# Editing a minibinder against an Xre/MbcA/ParS antitoxin domain

The target was an antitoxin Xre/MbcA/ParS toxin-binding domain-containing protein from Pseudomonas.

Target sequence: MAPSIANRAVLTALDRKPTEHLTHARIEELSELHVFLLVREGFELTDVQAMIALSELYSSSKLIERITGKPSRPKQGKVAESTTGRLSPIQSAIAFQYAKVLEHATTVFGTLRLAEEWLAKPCRRLDDQSPLDLAGNPVGFQVIENYLERIELGVYQ

Starting binder sequence: MSREEKVQEAIEALRELTRLFLEEKREKGSSKEFTINRLNIAYNELTKDMSEEDKKEVKDQFAKDYEEVKKEVEEEAKQ

Backbone model:
Amino acid sequence: MAPSIANRAVLTALDRKPTEHLTHARIEELSELHVFLLVREGFELTDVQAMIALSELYSSSKLIERITGKPSRPKQGKVAESTTGRLSPIQSAIAFQYAKVLEHATTVFGTLRLAEEWLAKPCRRLDDQSPLDLAGNPVGFQVIENYLERIELGVYQ
Amino acid sequence: MSREEKVQEAIEALRELTRLFLEEKREKGSSKEFTINRLNIAYNELTKDMSEEDKKEVKDQFAKDYEEVKKEVEEEAKQ
Repeated sequence: MAPSIANRAVLTALDRKPTEHLTHARIEELSELHVFLLVREGFELTDVQAMIALSELYSSSKLIERITGKPSRPKQGKVAESTTGRLSPIQSAIAFQYAKVLEHATTVFGTLRLAEEWLAKPCRRLDDQSPLDLAGNPVGFQVIENYLERIELGVYQ
Repeated sequence: MSREEKVQEAIEALRELTRLFLEEKREKGSSKEFTINRLNIAYNELTKDMSEEDKKEVKDQFAKDYEEVKKEVEEEAKQ
């Protein structure tokens, strides 16, 4: 079935990179200082939800709870529930870490599915931690980014 | 396109996407959270330029259509 014109706009939105949902620009077009200023301003919760929605793993991992430090309250499974608010700078930094790791892993492994498999499974080179469990901490995030960079360059050892 | 036509177009698109994503969930075993999250992206994208009154109209119909389509997809799976 061919999608409607309205559905093409939605499909385009679903095709955006994880960081693009947060920054509203391609990350390679932004300086690191510019990203810092966006994080300090804080991301909109709806934009964070949109980034999470790109991934089955992130959607099923209670990531909002991990990012905010607050329990998620079930909304009885209703669609279009109002989720307004702006994250603090610290919460926004954590959200950006998750977005960057997903985006980078997808590039390195070639598909979202393979990136998700890697993110979810204990990894011997990470002291049997899953990469997802490391991504929410700034030191753990750097470990993950270094690991992905080494794979990308073909020099993992 | 008139305001009313945009509202109706969004409602119809959301119903179409609801069926598509719920069928995908059934086939792939996707989580309910993943399905709802993607539908919420669709809602936000389709209503981003609407007044709060129009957003509420779309939201209310979308919620009704979601439950109706969910039942239809679940019933089809029993056959």

Every structure and effect described here was computed, and none was confirmed by experiment.

Round 1. N37L and F62D together were predicted to weaken affinity relative to the starting design, which served as the first reference. In the binder's second helix, Asn37 had rested against target Ala53 and hydrogen-bonded to target Ser59. In its third helix, Phe62 had covered target Val79 and Ala80. Leucine cannot make that hydrogen bond, and aspartate puts a charge beside nonpolar groups, so either edit could have been costly. The variant could not be placed reliably on the target, and the pair was dropped.

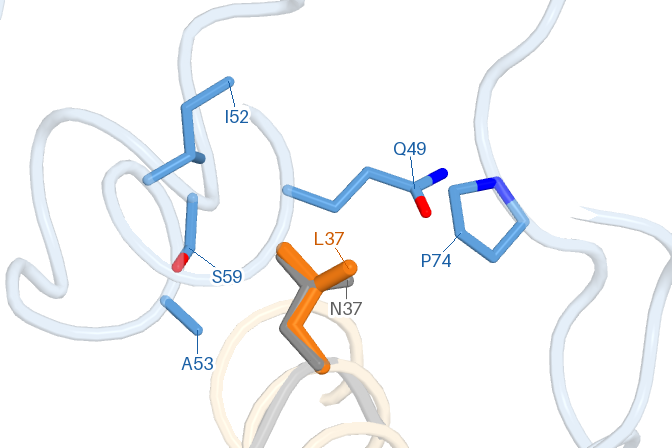
N37L near target Gln49, Ile52, Ala53 and Ser59, with the old side chain in gray, the new one in orange and the target's residues in blue. Only one of the repeated predictions is pictured each time, with dashes for its possible hydrogen bonds; some don't hold up in repeat predictions, and the text doesn't count them.

Round 2. Consider R38Y, which lowered predicted affinity sharply and was discarded. Arg38, in the binder's second helix, had lain against target Leu14. Arginine can make such a contact through the flexible hydrocarbon stretch of its side chain. A rigid ring may have fitted the space poorly, although the variant's position was too uncertain to show this.

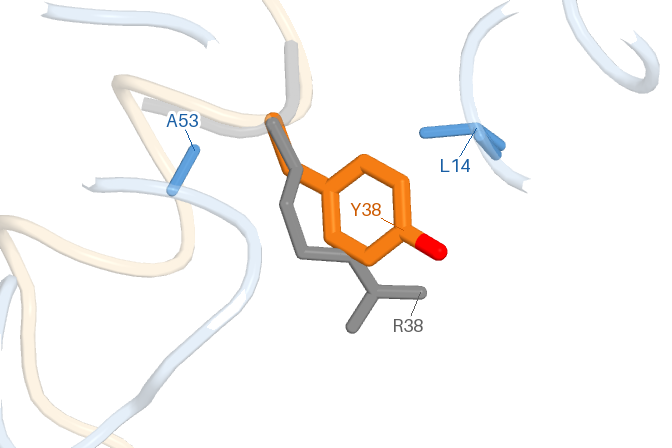
R38Y with target Leu14 and Ala53.

Round 3. E33A was expected to strengthen the complex, and it became the new reference. Glu33, early in the binder's second helix, had pressed against target Ser59, whereas alanine only grazed it. Farther along the helix, binder Asn40 gained contact with target Val79. Removing a sizeable charged side chain may have let the helix settle more comfortably, and alanine also favors helical structure.

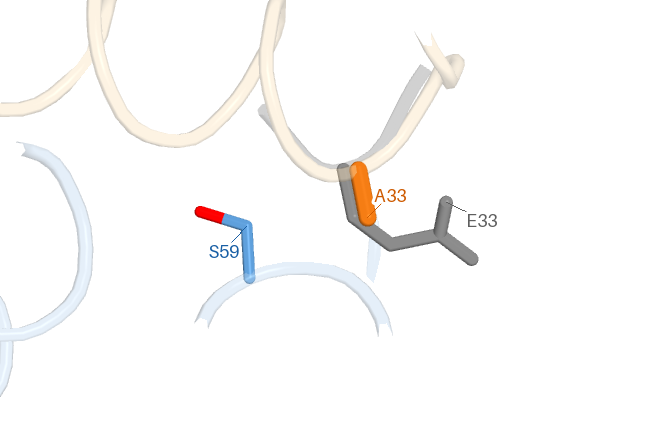
E33A with target Ser59.

Round 4. After S30Y, N40L, I41L and A42F, predicted affinity was essentially unchanged, and the reference was retained. In the loop before the binder's second helix, Tyr30 met target Glu56 more fully than serine had. Within that helix, Phe42 extended its reach from target Val10 to Ala13 and Leu14, while Leu41 exchanged target Leu14 for Ala13. Leu40 lost asparagine's hydrogen bond to the backbone of target Ala80, and binder Ile36 and Tyr43 also let go of that target loop. Gains on the target's helices may have offset losses on its loop.

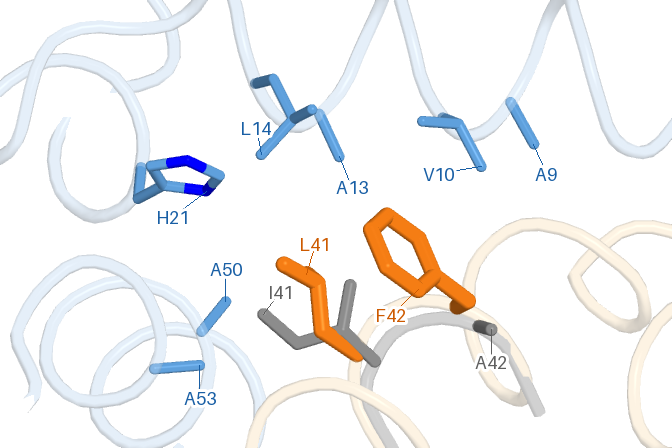
I41L and A42F with target Val10, Ala13, Leu14, Ala50 and Ala53.

Round 5. A33I reduced predicted affinity, so alanine was kept. Isoleucine restored close contact with target Ser59, but binder Asn40 lost target Val79, reversing the changes of round 3. Both charged glutamate and nonpolar isoleucine therefore fared worse than alanine, which suggested that size mattered here. An added contact need not help if it costs another elsewhere.

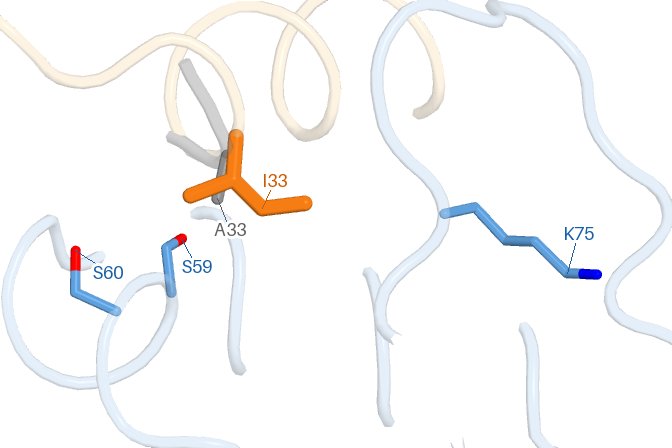
A33I with target Ser59, Ser60 and Lys75.

Round 6. Consider Y66M, which neither raised nor lowered predicted affinity appreciably and was not adopted. Tyr66, in the binder's third helix, had leaned on target Val79, while methionine found no consistent partner. That contact seemed dispensable, perhaps because binder Phe62 and Asn40 also lay against the same valine.

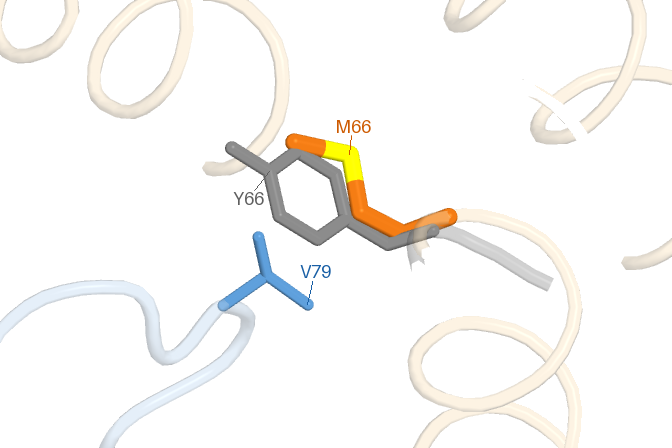
Y66M with target Val79.

Round 7. F34R was expected to weaken the complex greatly and was rejected. Phe34, in the binder's second helix, had spread across target Ser55, Glu56 and Ser59. Arginine kept the latter pair and hydrogen-bonded to the backbone of target Ala53 and Leu54, but formed no salt bridge with Glu56. Meanwhile, binder Asn37 lost its hydrogen bond to target Ser59, and binder Ile41 lost target Ala53. The broad ring probably helped seat this part of the helix in a way the new hydrogen bonds could not replace.

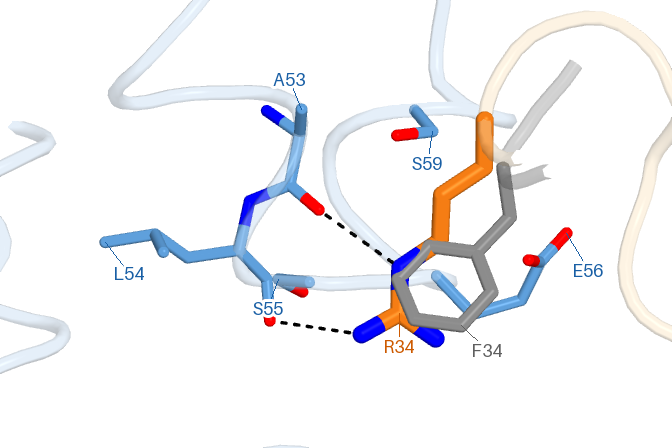
F34R with target Ala53, Leu54, Ser55, Glu56 and Ser59.

Round 8. With A13G and E45I, predicted affinity improved greatly, and both entered the reference. In the binder's first helix, Ala13 had only brushed target Ala6 and Asn7, whereas glycine made a backbone hydrogen bond to Asn7. Losing the methyl group may have allowed a closer approach. In the second helix, Glu45 had touched target Ala13, and isoleucine instead settled against target Val10, a natural nonpolar partner. Binder Arg38 gained target Ala53, although binder Ile36 and Ile41 lost target Val79 and Leu14, respectively. Neither edit was tested alone, so the credit belonged to the pair.

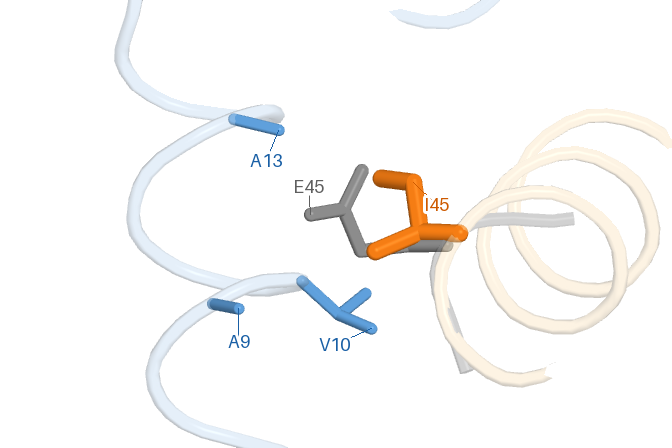
E45I with target Ala9, Val10 and Ala13.

Round 9. R38I with F62V weakened predicted affinity severely, and neither was kept. Binder Ile38 scarcely reached target Leu14 and Ala53, both of which arginine had contacted. Binder Val62 held target Val79 but gave up Ala80. Both replacements were shorter and branched close to the backbone, so lost reach was a plausible explanation. Nonpolar character alone did not preserve the fit.

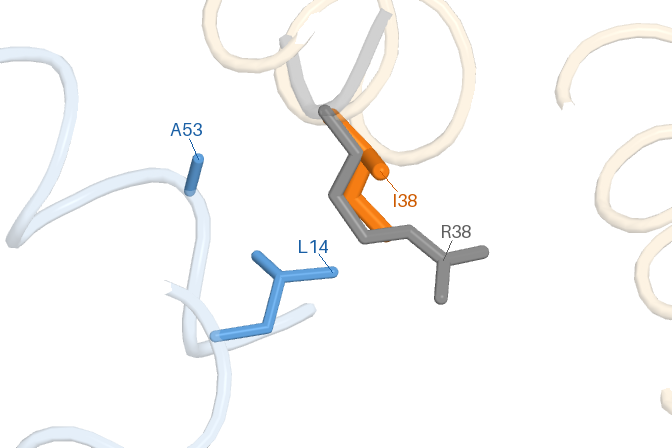
R38I with target Leu14 and Ala53.

Round 10. Consider E16Q, L17R, N40W and Y66W, which together lowered predicted affinity steeply and were discarded. In the binder's first helix, Gln16 lost glutamate's hydrogen bond to target Asn7, Arg17 shifted from Asn7 toward target Leu11, and Gly13 lost its bond to Asn7 too. Binder Trp40 stretched along target Val79 through Ser82 but gave up the backbone hydrogen bond to Ala80, while binder Trp66 lost Val79. The wider coverage at position 40 apparently could not make up for these losses.

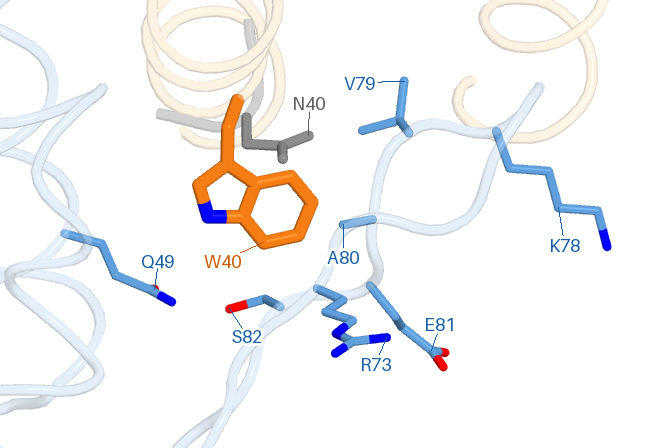
N40W with target Lys78, Val79, Ala80, Glu81 and Ser82.

Round 11. N37H, N40E, A42R and I45R were expected to weaken the complex drastically, so the reference stood. These edits to the binder's second helix replaced the asparagines that bonded to target Ser59 and Ala80, and put arginines where alanine and isoleucine had met target Val10. Crowding bulky, charged groups around a valine seemed unfavorable. With no trustworthy arrangement of the complex, however, the cause remained uncertain.

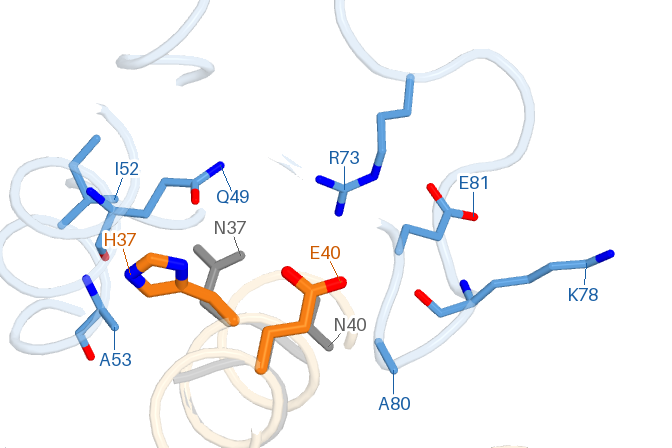
N37H and N40E, with the variant overlaid on the reference's pose, near target Gln49, Ala53, Lys78 and Ala80.

Round 12. After I11K, predicted affinity was about the same, and the edit was not carried forward. Neither side chain at this position in the binder's first helix made lasting contact with the target, which probably explained the tolerance. Binder Ile36 regained target Val79 and binder Asn40 bonded to the backbone of target Lys78, without evident benefit.

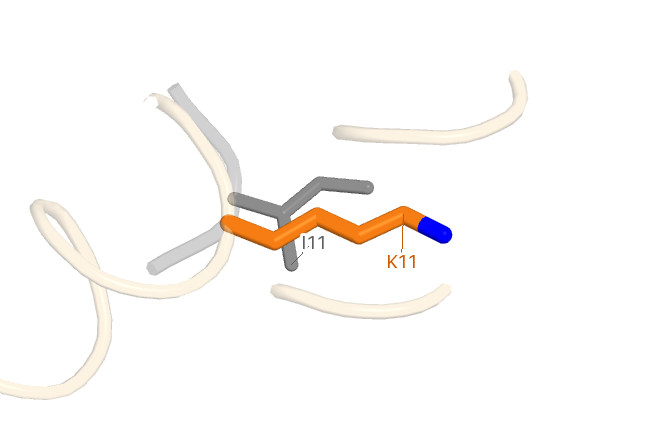
I11K, with no target residue near enough to be drawn.

Round 13. S30T, R38K, A42G and A63K together improved predicted affinity and formed the new reference. Binder Thr30 sat more firmly against target Glu56 than serine had. Binder Lys38, long and flexible like arginine, retained target Leu14 but released Ala53, and Gly42 only skimmed target Val10. In the third helix, Ala63 had hardly reached target Val79. Lysine lay along that valine and formed a salt bridge with target Glu81, while binder Ile36 also regained Val79. A better hold on this loop was a plausible source of the gain, but no edit was isolated.

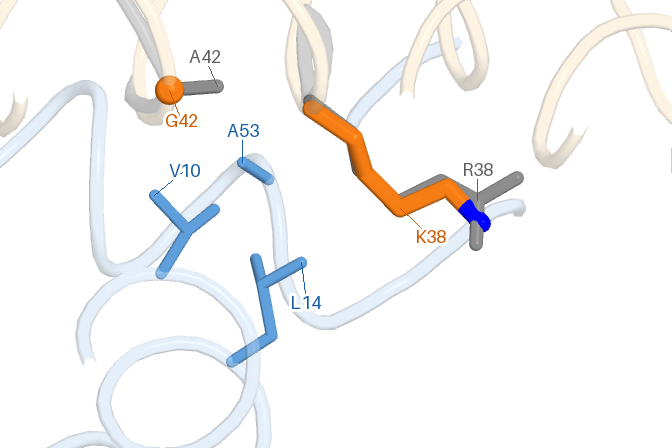
R38K and A42G with target Val10, Leu14 and Ala53.

Round 14. Consider L17E, which lowered predicted affinity and was set aside. Binder Leu17 had nestled against target Asn7 and Val10, and glutamate kept only Val10. Binder Gly13 also lost its hydrogen bond to Asn7, and binder Ile45 lost Val10. A charge at this largely nonpolar spot seemed to unsettle neighboring contacts, consistent with arginine in round 10.

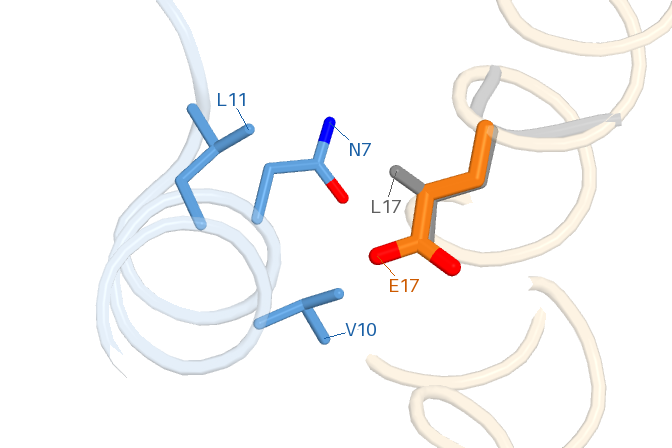
L17E with target Asn7, Val10 and Leu11.

Round 15. F21W and N37Q were expected to weaken the complex substantially and were not kept. In the binder's first helix, tryptophan preserved the contact that Phe21 had made with target Leu14. Binder Gln37 stayed against target Ala53 but lost the hydrogen bond to Ser59, and binder Ile41 lost Ala53. Glutamine's extra carbon may have misplaced its amide, although the larger ring could also have contributed.

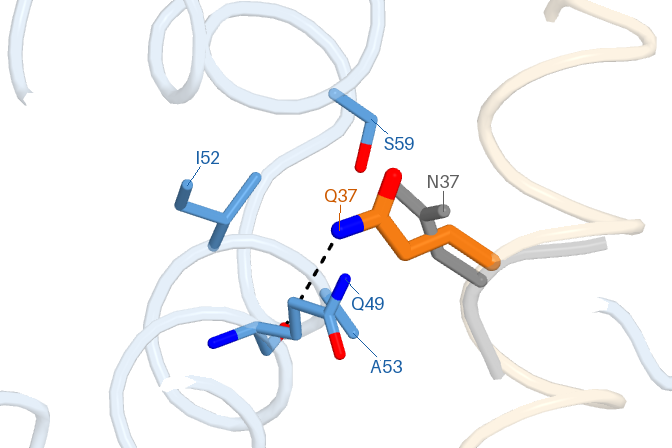
N37Q with target Gln49, Ile52, Ala53 and Ser59.

Round 16. After T30M, K32E, F34K and K38R, predicted affinity was much reduced, and the reference stayed. Binder Met30 loosened contact with target Glu56, and Glu32 lost lysine's faint touch on target Gly77. Binder Lys34 kept target Ser55 and Glu56 but lost Ser59, while Arg38 still met target Leu14. Farther away, binder Tyr43 and Lys63 lost target Ala80 and Val79, respectively. Given round 7, replacing the ring at position 34 was the likeliest cause, though it was not isolated here.

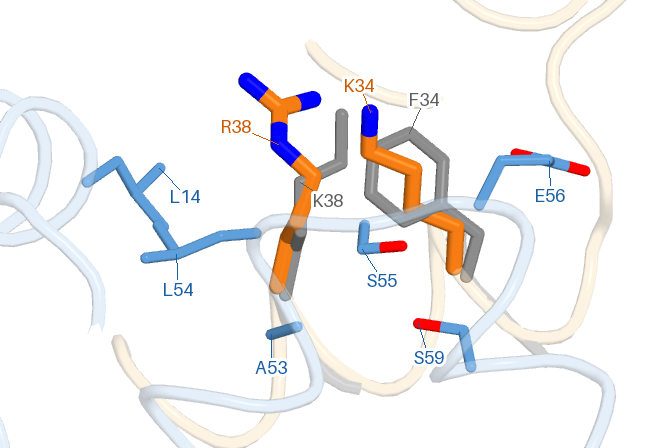
F34K and K38R with target Leu14, Ser55, Glu56 and Ser59.

Round 17. E16I, L20M, I45A and K59P weakened predicted affinity and were dropped. Binder Ile16 could not reproduce glutamate's hydrogen bond to target Asn7, and Met20 gained only a glancing contact there. Binder Ala45 no longer reached target Val10, and binder Glu9, Gly13 and Leu17 lost contacts along the same target helix. Binder Pro59 barely met target Ala80, where lysine had rested, and proline may also have strained the third helix. The damage could not be assigned to one edit.

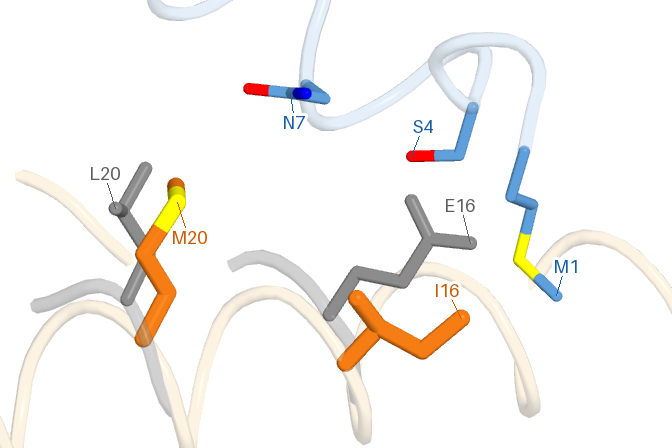
E16I and L20M with target Met1, Ser4 and Asn7.

Round 18. Consider F21L, which lowered predicted affinity sharply and was rejected. Binder Phe21 had lain against target Leu14, but leucine made no stable contact with the target, and binder Leu17 lost target Asn7. Since both side chains are nonpolar, the ring's size and reach probably made the difference.

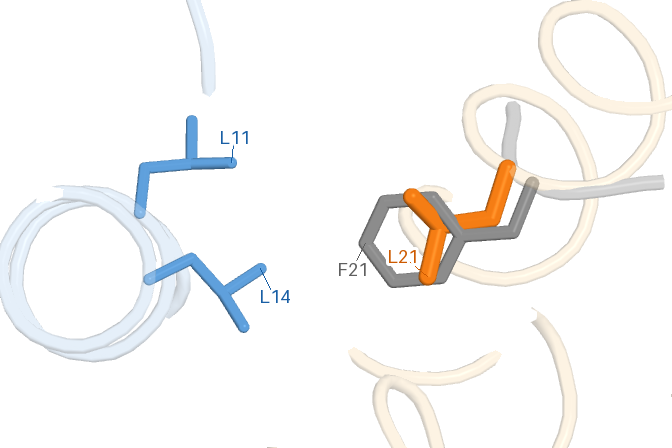
F21L with target Leu11 and Leu14.

The best design was the reference from round 13, carrying A13G, S30T, E33A, R38K, A42G, E45I and A63K. Its interface was modelled with confidence, and its predicted affinity was far better than that of the starting design.

Final binder sequence: MSREEKVQEAIEGLRELTRLFLEEKREKGTSKAFTINKLNIGYNILTKDMSEEDKKEVKDQFKKDYEEVKKEVEEEAKQ

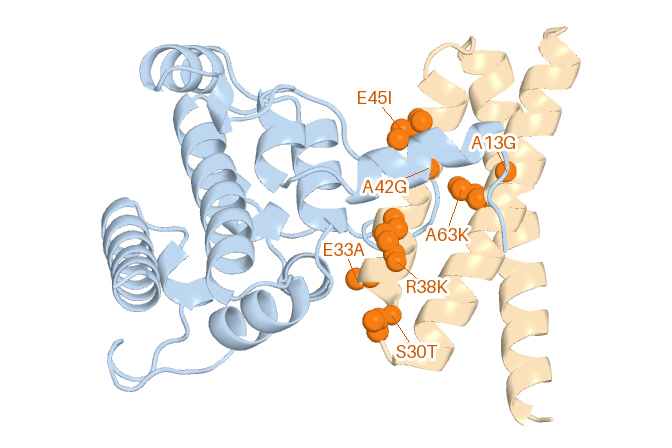
The final complex, with the target in pale blue, the binder in pale orange and side chains that differ from the start as orange spheres.

Along the target's first helix, the predictions favored nonpolar cover for Val10 from binder Leu17 and Ile45, and for Leu14 from the ring of binder Phe21 and a long, flexible side chain at position 38. Binder Gly13 and Glu16 supplied hydrogen bonds to target Asn7. Around target Ala53 through Ser59, they favored phenylalanine at binder position 34, asparagine at 37 and a small residue at 33. On the target's Lys78 to Glu81 loop, the best design used Asn40 for backbone hydrogen bonds, Phe62 for nonpolar contact and Lys63 for a salt bridge, while Tyr66 appeared replaceable.

Single edits gave the clearest warnings, arguing against glutamate at binder position 17, leucine at 21, bulk at 33, arginine at 34 and tyrosine at 38. The preferences at 13, 16, 37, 40, 45, 62 and 63 rested on combined edits and were less certain.